This site asks a binder to cover a mixed surface: nonpolar and aromatic side chains on helices lie among acidic and basic ones, beside a loop with polar backbone groups. Burying the former usually pays, while taking water from the latter costs energy unless they gain partners. The target is an EthD domain-containing protein from Cylindrobasidium torrendii.

Target sequence: MPDSSTLPTDTTWPVPPKSSRARLLLFVRRKPGLSKEEFREYYYKHHVPSMLAIMPEPKYLKFHLMEINDEINALLESRGAETLKGYDNVMLVEAASWEDLFKIRNDEAFYKARMEDEARFIDVPSVPLPLISIPFLDD

Starting minibinder, 73 residues: MRERIEELRRKLVEHQALVLAAAQNGDTTRTLDASSEFYMMVINLRAQSDDPEDREEIRQLGIDMNDYYDKVA

In silico complex, binder last:
Amino acid sequence: MPDSSTLPTDTTWPVPPKSSRARLLLFVRRKPGLSKEEFREYYYKHHVPSMLAIMPEPKYLKFHLMEINDEINALLESRGAETLKGYDNVMLVEAASWEDLFKIRNDEAFYKARMEDEARFIDVPSVPLPLISIPFLDD
Amino acid sequence: MRERIEELRRKLVEHQALVLAAAQNGDTTRTLDASSEFYMMVINLRAQSDDPEDREEIRQLGIDMNDYYDKVA
């Protein structure tokens, strides 16, 4: 039998370690009575810039606001897929750590202002989903 | 940086007046445009400041606009 020590023995697929980056999804429903256009205009033109202007150290958070793609949902459904329903927006919030994310989001002045403003255009509460990333590519 | 912060204080008063006038006319779009323009000035100037006390002073101007907006709009 050939000496197995001369053959490549490390053929396993490398699984990267879990990321320490905090990633939080927030599923958002628009407040009853708002049109989608009214919701988007308030969200993008007031909520986002006002919150960025008043949060402590905004450079330590990354945000991705994502609209639900109704056209692609309809296409997938026409082909028999189930799709996520009942939400108008999904926001991904990222930080280098959960400590950083919560320190910023729980700042007293920012938290109070954020909760008050969200009640104006969101069917509160938004639904949080904290995530752990396994970064097979870039983190 | 002191002069730019004082200019931003003058802009705060100016944009508060724009928000009030637009809100009194029921012009939601102009109300939002006036406030968002000011918030962008806050965000940009704060990003250019290295002094923590200056950054907090600039942040307070953003808080002041938001408090005003909540009152009149």

All structures and outcomes are computed rather than measured, reflecting how a prediction model rates each variant's interface. Every replacement is made in the parent, the best binder so far.

## Trial 1: positions 42 and 69

With valine 42 to phenylalanine (helix 2) and tyrosine 69 to leucine (helix 3), predicted affinity falls sharply. The original residues rest on the target's Ala53 and His46, respectively. The variant cannot be placed reliably, and neither replacement can be singled out.

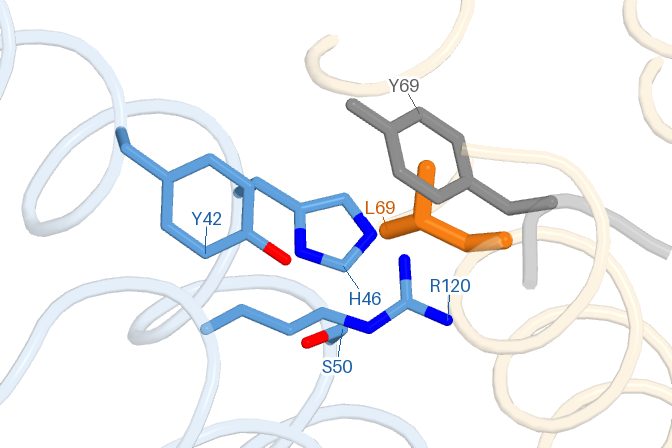
Tyrosine 69 (gray) to leucine (orange) is overlaid on the parent's pose near target Tyr42 and His46 (blue). In every panel, a dashed line is a polar contact in that particular model; a bond that most other predictions lack is treated as absent in the text.

## Trial 2: positions 46 and 66

Arginine 46 to valine (helix 2) with asparagine 66 to phenylalanine (helix 3) is strongly disfavored by the calculation. Val46 loses arginine's hydrogen bond to the target's Met55 backbone and its packing against Pro58. Phe66 turns a marginal contact into packing against target Met51, Ile54, Ala113 and Asp117, without rescuing the pair.

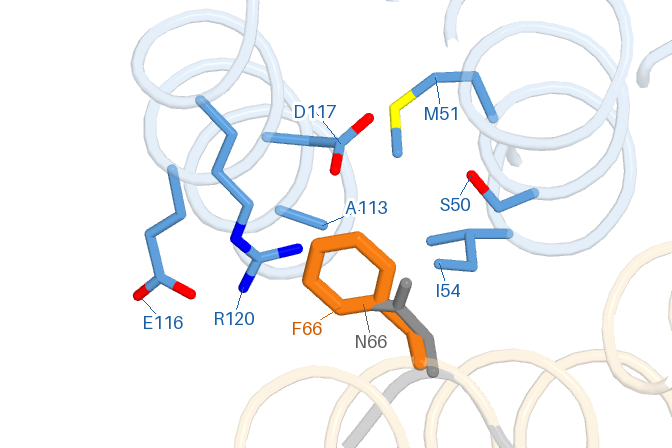
Asparagine 66 to phenylalanine appears beside target Met51, Ile54 and Ala113.

## Trial 3: position 59

Arginine 59 to phenylalanine, in helix 3, makes a much poorer predicted binder. Arg59 hydrogen-bonds to the target's Ile54 backbone, lies against Ile54 and Pro56, and forms a salt bridge with Asp107. The new pose is uncertain, but phenylalanine can supply neither polar interaction.

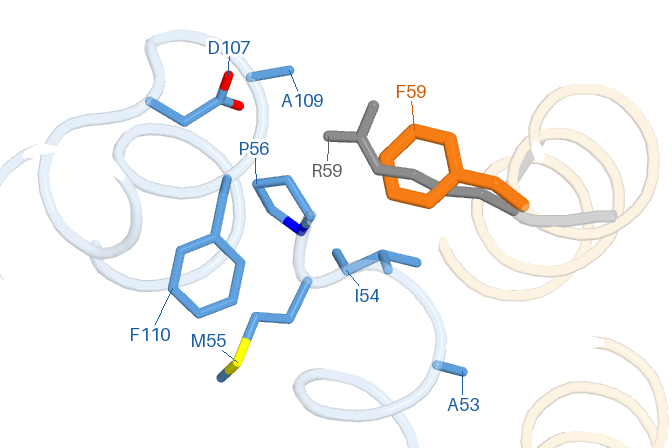
Arginine 59 to phenylalanine is shown with target Ile54 and Asp107.

## Trial 4: position 46

For arginine 46 to tyrosine, predicted affinity falls steeply. No dependable pose emerges; plausibly the rigid, neutral ring cannot reproduce arginine's hold on the target's Met55 backbone.

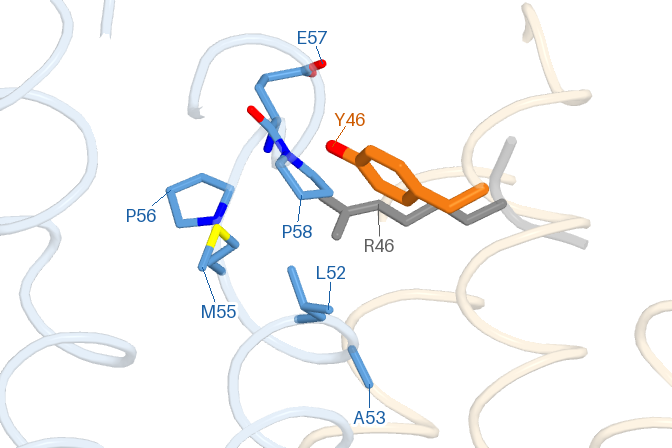
Arginine 46 to tyrosine is superimposed on the parent's pose near target Met55 and Pro58.

## Trial 5: positions 46 and 63

The calculation heavily disfavors arginine 46 to histidine with isoleucine 63 to methionine (helix 3). Met63 preserves contact with target Ile54. His46 still touches target Pro58 but loses the Met55 backbone bond, and binder Arg55 loses its salt bridge to target Glu57. A loosened grip on this loop is a likely cause.

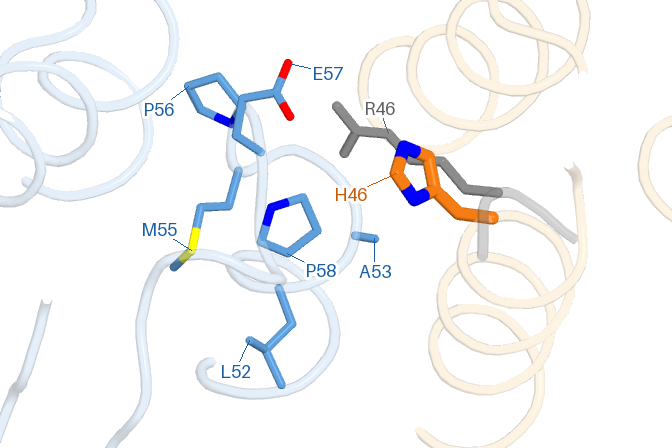
Arginine 46 to histidine appears with target Met55 and Pro58.

## Trial 6: position 59

Arginine 59 to tryptophan gives a far poorer predicted binder. Its placement is unresolved, but like phenylalanine, this ring has no charge to offer the target's Asp107.

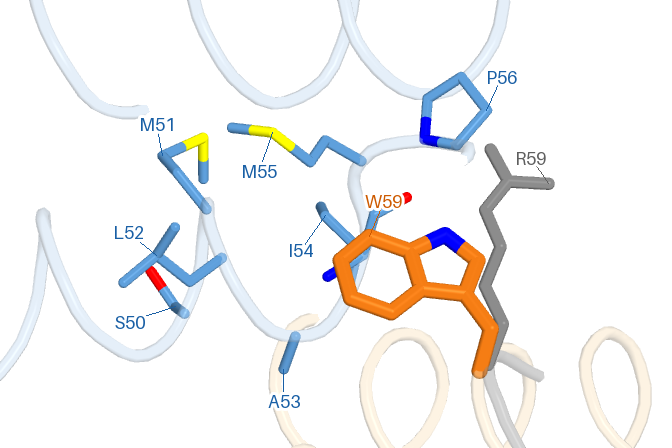
Arginine 59 to tryptophan is overlaid on the parent's pose beside target Ile54 and Pro56.

## Trial 7: positions 29 and 46

Threonine 29 to histidine (helix 2) accompanies arginine 46 to tyrosine, and predicted affinity falls greatly. His29 keeps the hydrogen bond to target Glu41 and adds packing there. Tyr46 bonds to the target backbone at Glu57 instead of Met55, apparently an inadequate substitute, given its result alone.

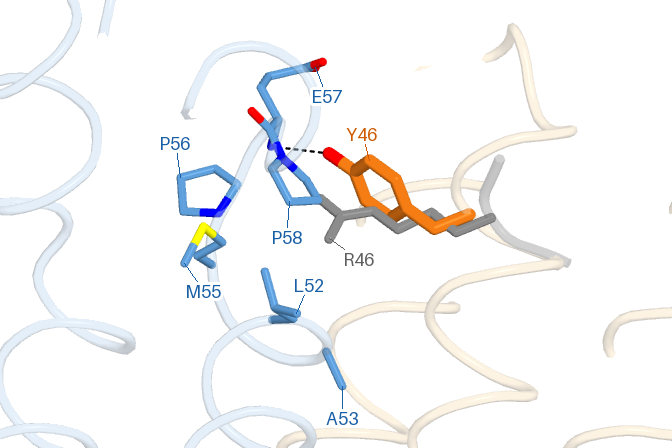
Arginine 46 to tyrosine is drawn with target Glu57 and Pro58.

## Trial 8: positions 55 and 59

Arginine 55 to tyrosine with arginine 59 to lysine, both in helix 3, is disfavored by the calculation. Tyr55 only grazes target Glu57, giving up a salt bridge. Lys59 still touches target Ile54 but loses the backbone bond and the Asp107 bridge, so keeping the charge does not preserve arginine's contacts here.

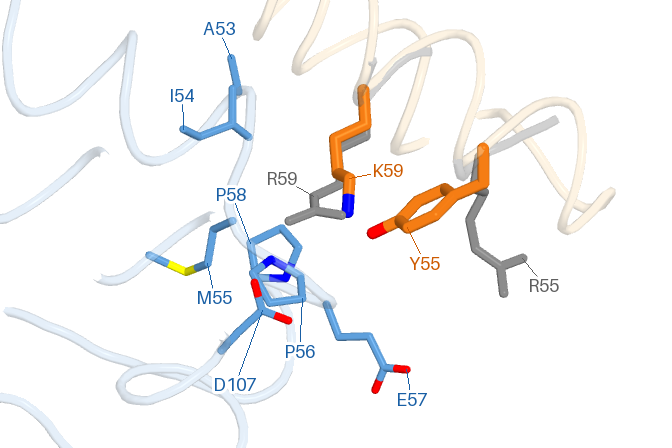
Arginine 55 to tyrosine and arginine 59 to lysine appear near target Ile54, Glu57 and Asp107.

## Trial 9: positions 36 and 46

Serine 36 to asparagine (helix 2) plus arginine 46 to alanine yields a much poorer predicted binder. Asn36 settles against target Lys45 and Pro49, which serine only brushes. Ala46 has no lasting target contact, and the missing backbone bond probably outweighs that added packing.

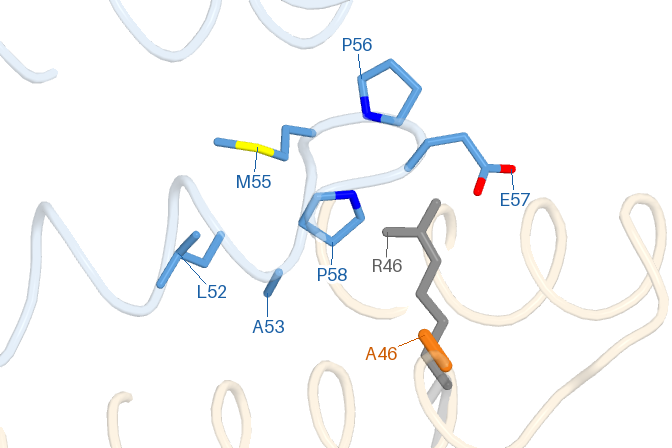
Arginine 46 to alanine is shown beside target Met55 and Pro58.

## Trial 10: position 69

With tyrosine 69 to phenylalanine, predicted affinity rises. The ring keeps its contact with target His46 and also meets Tyr42, suggesting that it fits this aromatic patch better without the hydroxyl. This variant becomes the parent.

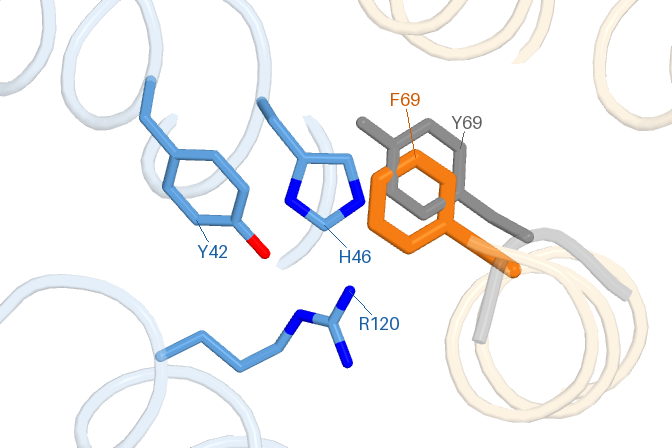
Tyrosine 69 to phenylalanine appears with target Tyr42 and His46.

## Trial 11: position 29

Threonine 29 to aspartate leaves predicted affinity about level. The hydrogen bond to target Glu41 disappears, as does binder Asp33's salt bridge to target Lys45. New hydrogen bonds from binder Ser35 and Ser36 to the target's His46 and Lys45 backbone, respectively, may compensate. The parent stays.

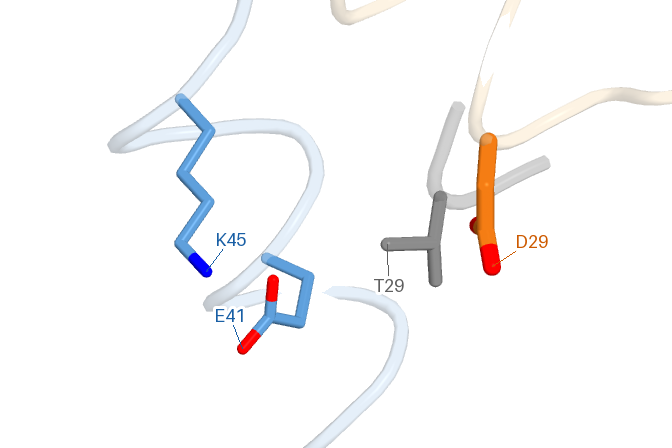
Threonine 29 to aspartate is drawn near target Glu41 and Lys45.

## Trial 12: positions 39 and 46

Tyrosine 39 to phenylalanine (helix 2) with arginine 46 to serine is strongly disfavored by the calculation. Phe39 retains packing against target Pro49, Ser50 and Ala53 and adds His46. The likelier liability is Ser46, which loses the bonds that this parent's arginine makes to the target backbone at Ala53, Met55 and Pro56.

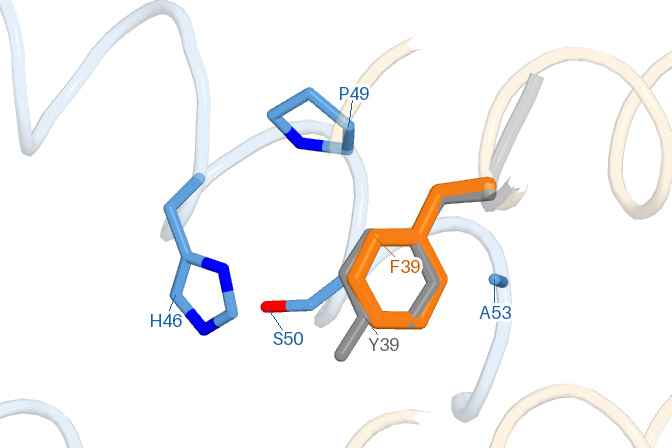
Tyrosine 39 to phenylalanine appears alongside target His46, Pro49 and Ala53.

## Trial 13: position 33

After aspartate 33 to tryptophan, in helix 2, predicted affinity is essentially unchanged. Trp33 merely skims target Glu41, and the salt bridge to target Lys45 is gone. Binder Ser35 and Ser36 again gain hydrogen bonds, perhaps offsetting the loss. The replacement is not kept.

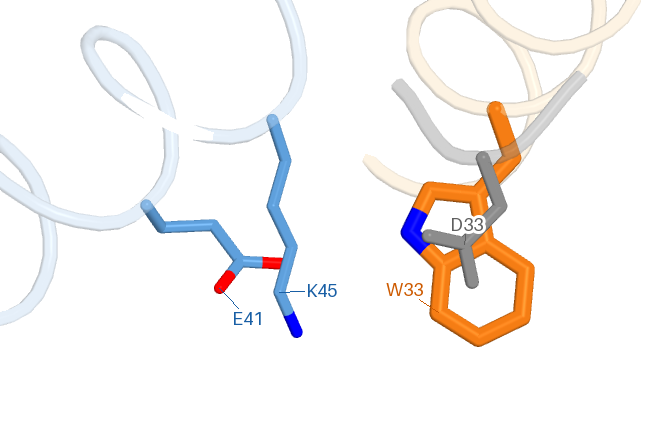
Aspartate 33 to tryptophan is shown with target Glu41 and Lys45.

## Trial 14: positions 42 and 69

Valine 42 to phenylalanine with phenylalanine 69 to serine produces a far poorer predicted binder. Without a trustworthy pose, the cause stays open: Phe42 might crowd target Ala53, while Ser69 removes the ring that meets target Tyr42 and His46.

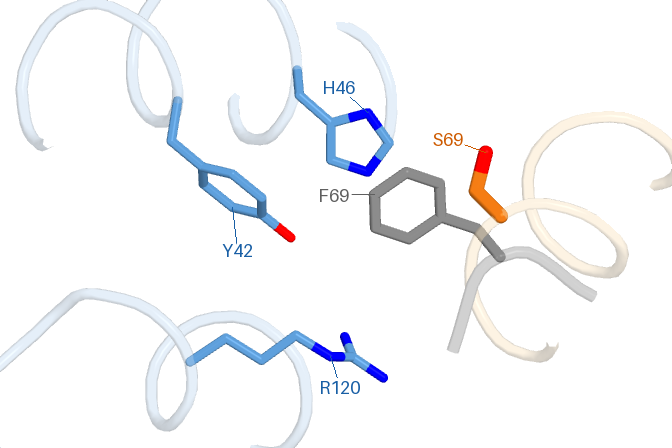
Phenylalanine 69 to serine appears near target Tyr42 and His46.

## Trial 15: positions 43 and 46

With isoleucine 43 to proline and arginine 46 to leucine, predicted affinity falls sharply. The binding geometry is uncertain. Proline may distort helix 2 where Ile43 covers target Leu52 and Ala53, and leucine's side chain cannot replace arginine's hydrogen bonds.

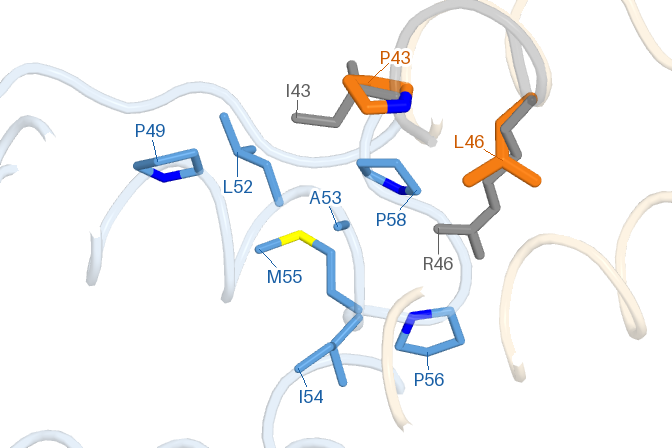
Isoleucine 43 to proline and arginine 46 to leucine are overlaid on the parent's pose near target Leu52, Ala53 and Met55.

## Trial 16: position 70

Aspartate 70 to methionine, in helix 3, is favored by the calculation. Asp70 sits close to two like charges, target Glu116 and Asp117. Neutral Met70 packs against target Asp117 and Arg120, with a backbone hydrogen bond to the latter. Relief of repulsion and added packing probably both help. Met70 joins Phe69 in the parent.

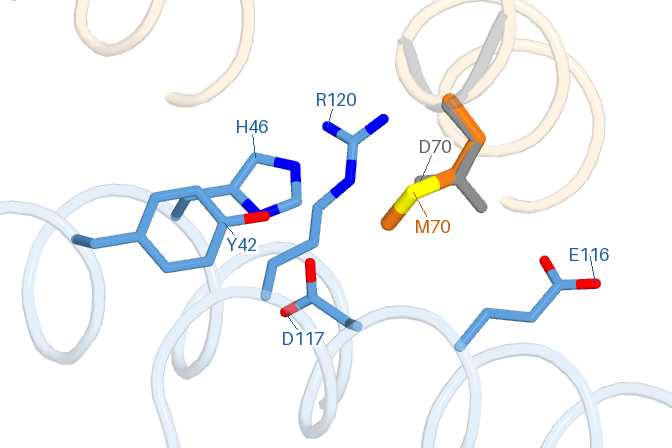
Aspartate 70 to methionine is drawn with target Glu116, Asp117 and Arg120.

## Trial 17: positions 40 and 46

Methionine 40 to tyrosine (helix 2) with arginine 46 to lysine makes a better predicted binder. Tyr40 reaches target Pro49, whereas methionine has no consistent partner. Lys46 bonds to the target backbone at Leu52 and Ala53 instead of Met55 and Pro56, suggesting that another long, positive donor can serve here. Neither replacement is tested alone, and both enter the parent.

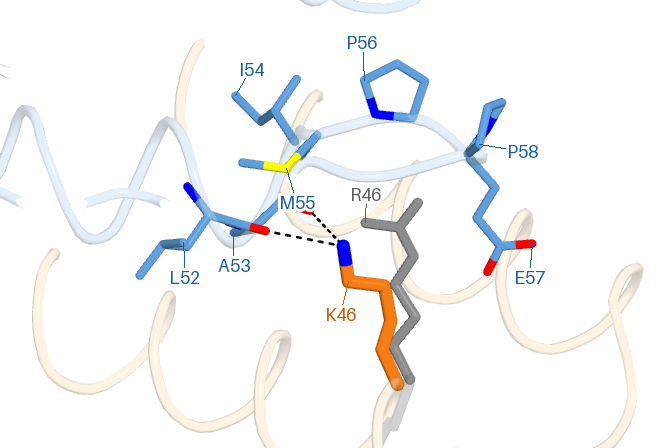
Arginine 46 to lysine appears beside target Leu52, Ala53 and Met55.

## Trial 18: positions 43 and 70

For isoleucine 43 to tyrosine with methionine 70 to asparagine, predicted affinity falls. Tyr43 keeps target Leu52 but loses Ala53, and Asn70 trades packing against target Asp117 for a hydrogen bond to Glu116. Binder Tyr40 also leaves target Pro49, and binder Asp67 loses its salt bridge to target Lys112, so the cost may be shared.

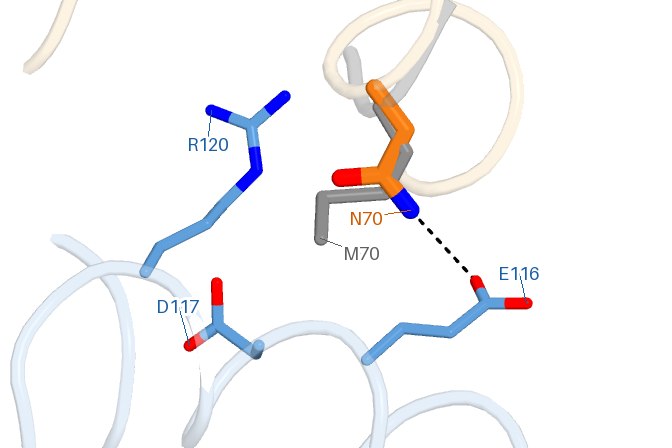
Methionine 70 to asparagine is shown near target Glu116, Asp117 and Arg120.

## What the target wants

The best design comes from trial 17. Carrying Tyr40, Lys46, Phe69 and Met70, it is a far better predicted binder than the start, with a confidently modelled interface.

Final sequence: MRERIEELRRKLVEHQALVLAAAQNGDTTRTLDASSEFYYMVINLKAQSDDPEDREEIRQLGIDMNDYFMKVA

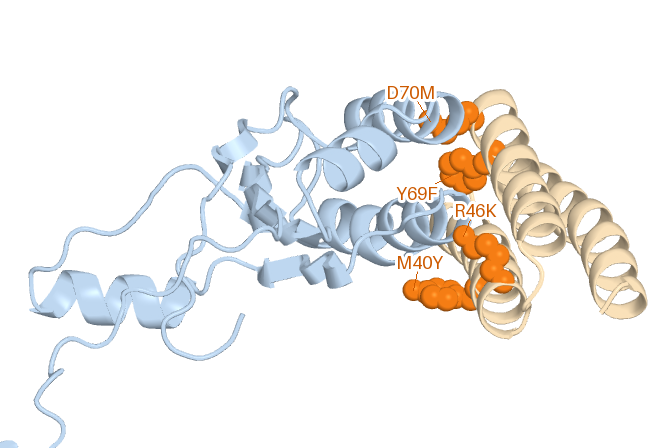
The final complex shows the target in pale blue, the binder in pale orange and the changed side chains as orange spheres.

The predictions favor long, positive hydrogen-bond donors facing the target backbone from Leu52 to Pro56: arginine at binder position 59, which also pairs with target Asp107, and at position 46 either arginine or, alongside Tyr40, lysine. They also favor phenylalanine at binder position 69 against target Tyr42 and His46, and neutral methionine over aspartate at position 70 beside the target's acidic pair.

In the modelled interface, binder Tyr39, Tyr40, Val42, Ile43 and Ile63 cover the target helix from Pro49 to Ile54, while binder Arg55 and Asp67 add salt bridges. Binder positions 29 and 33 appear more tolerant.

The predictions argue against short or uncharged side chains at binder position 46, aromatic rings at 59 and negative charge at 70. Bulky rings at 42 or 43, proline at 43 and loss of the ring at 69 also warrant caution, though each is seen only with a second replacement.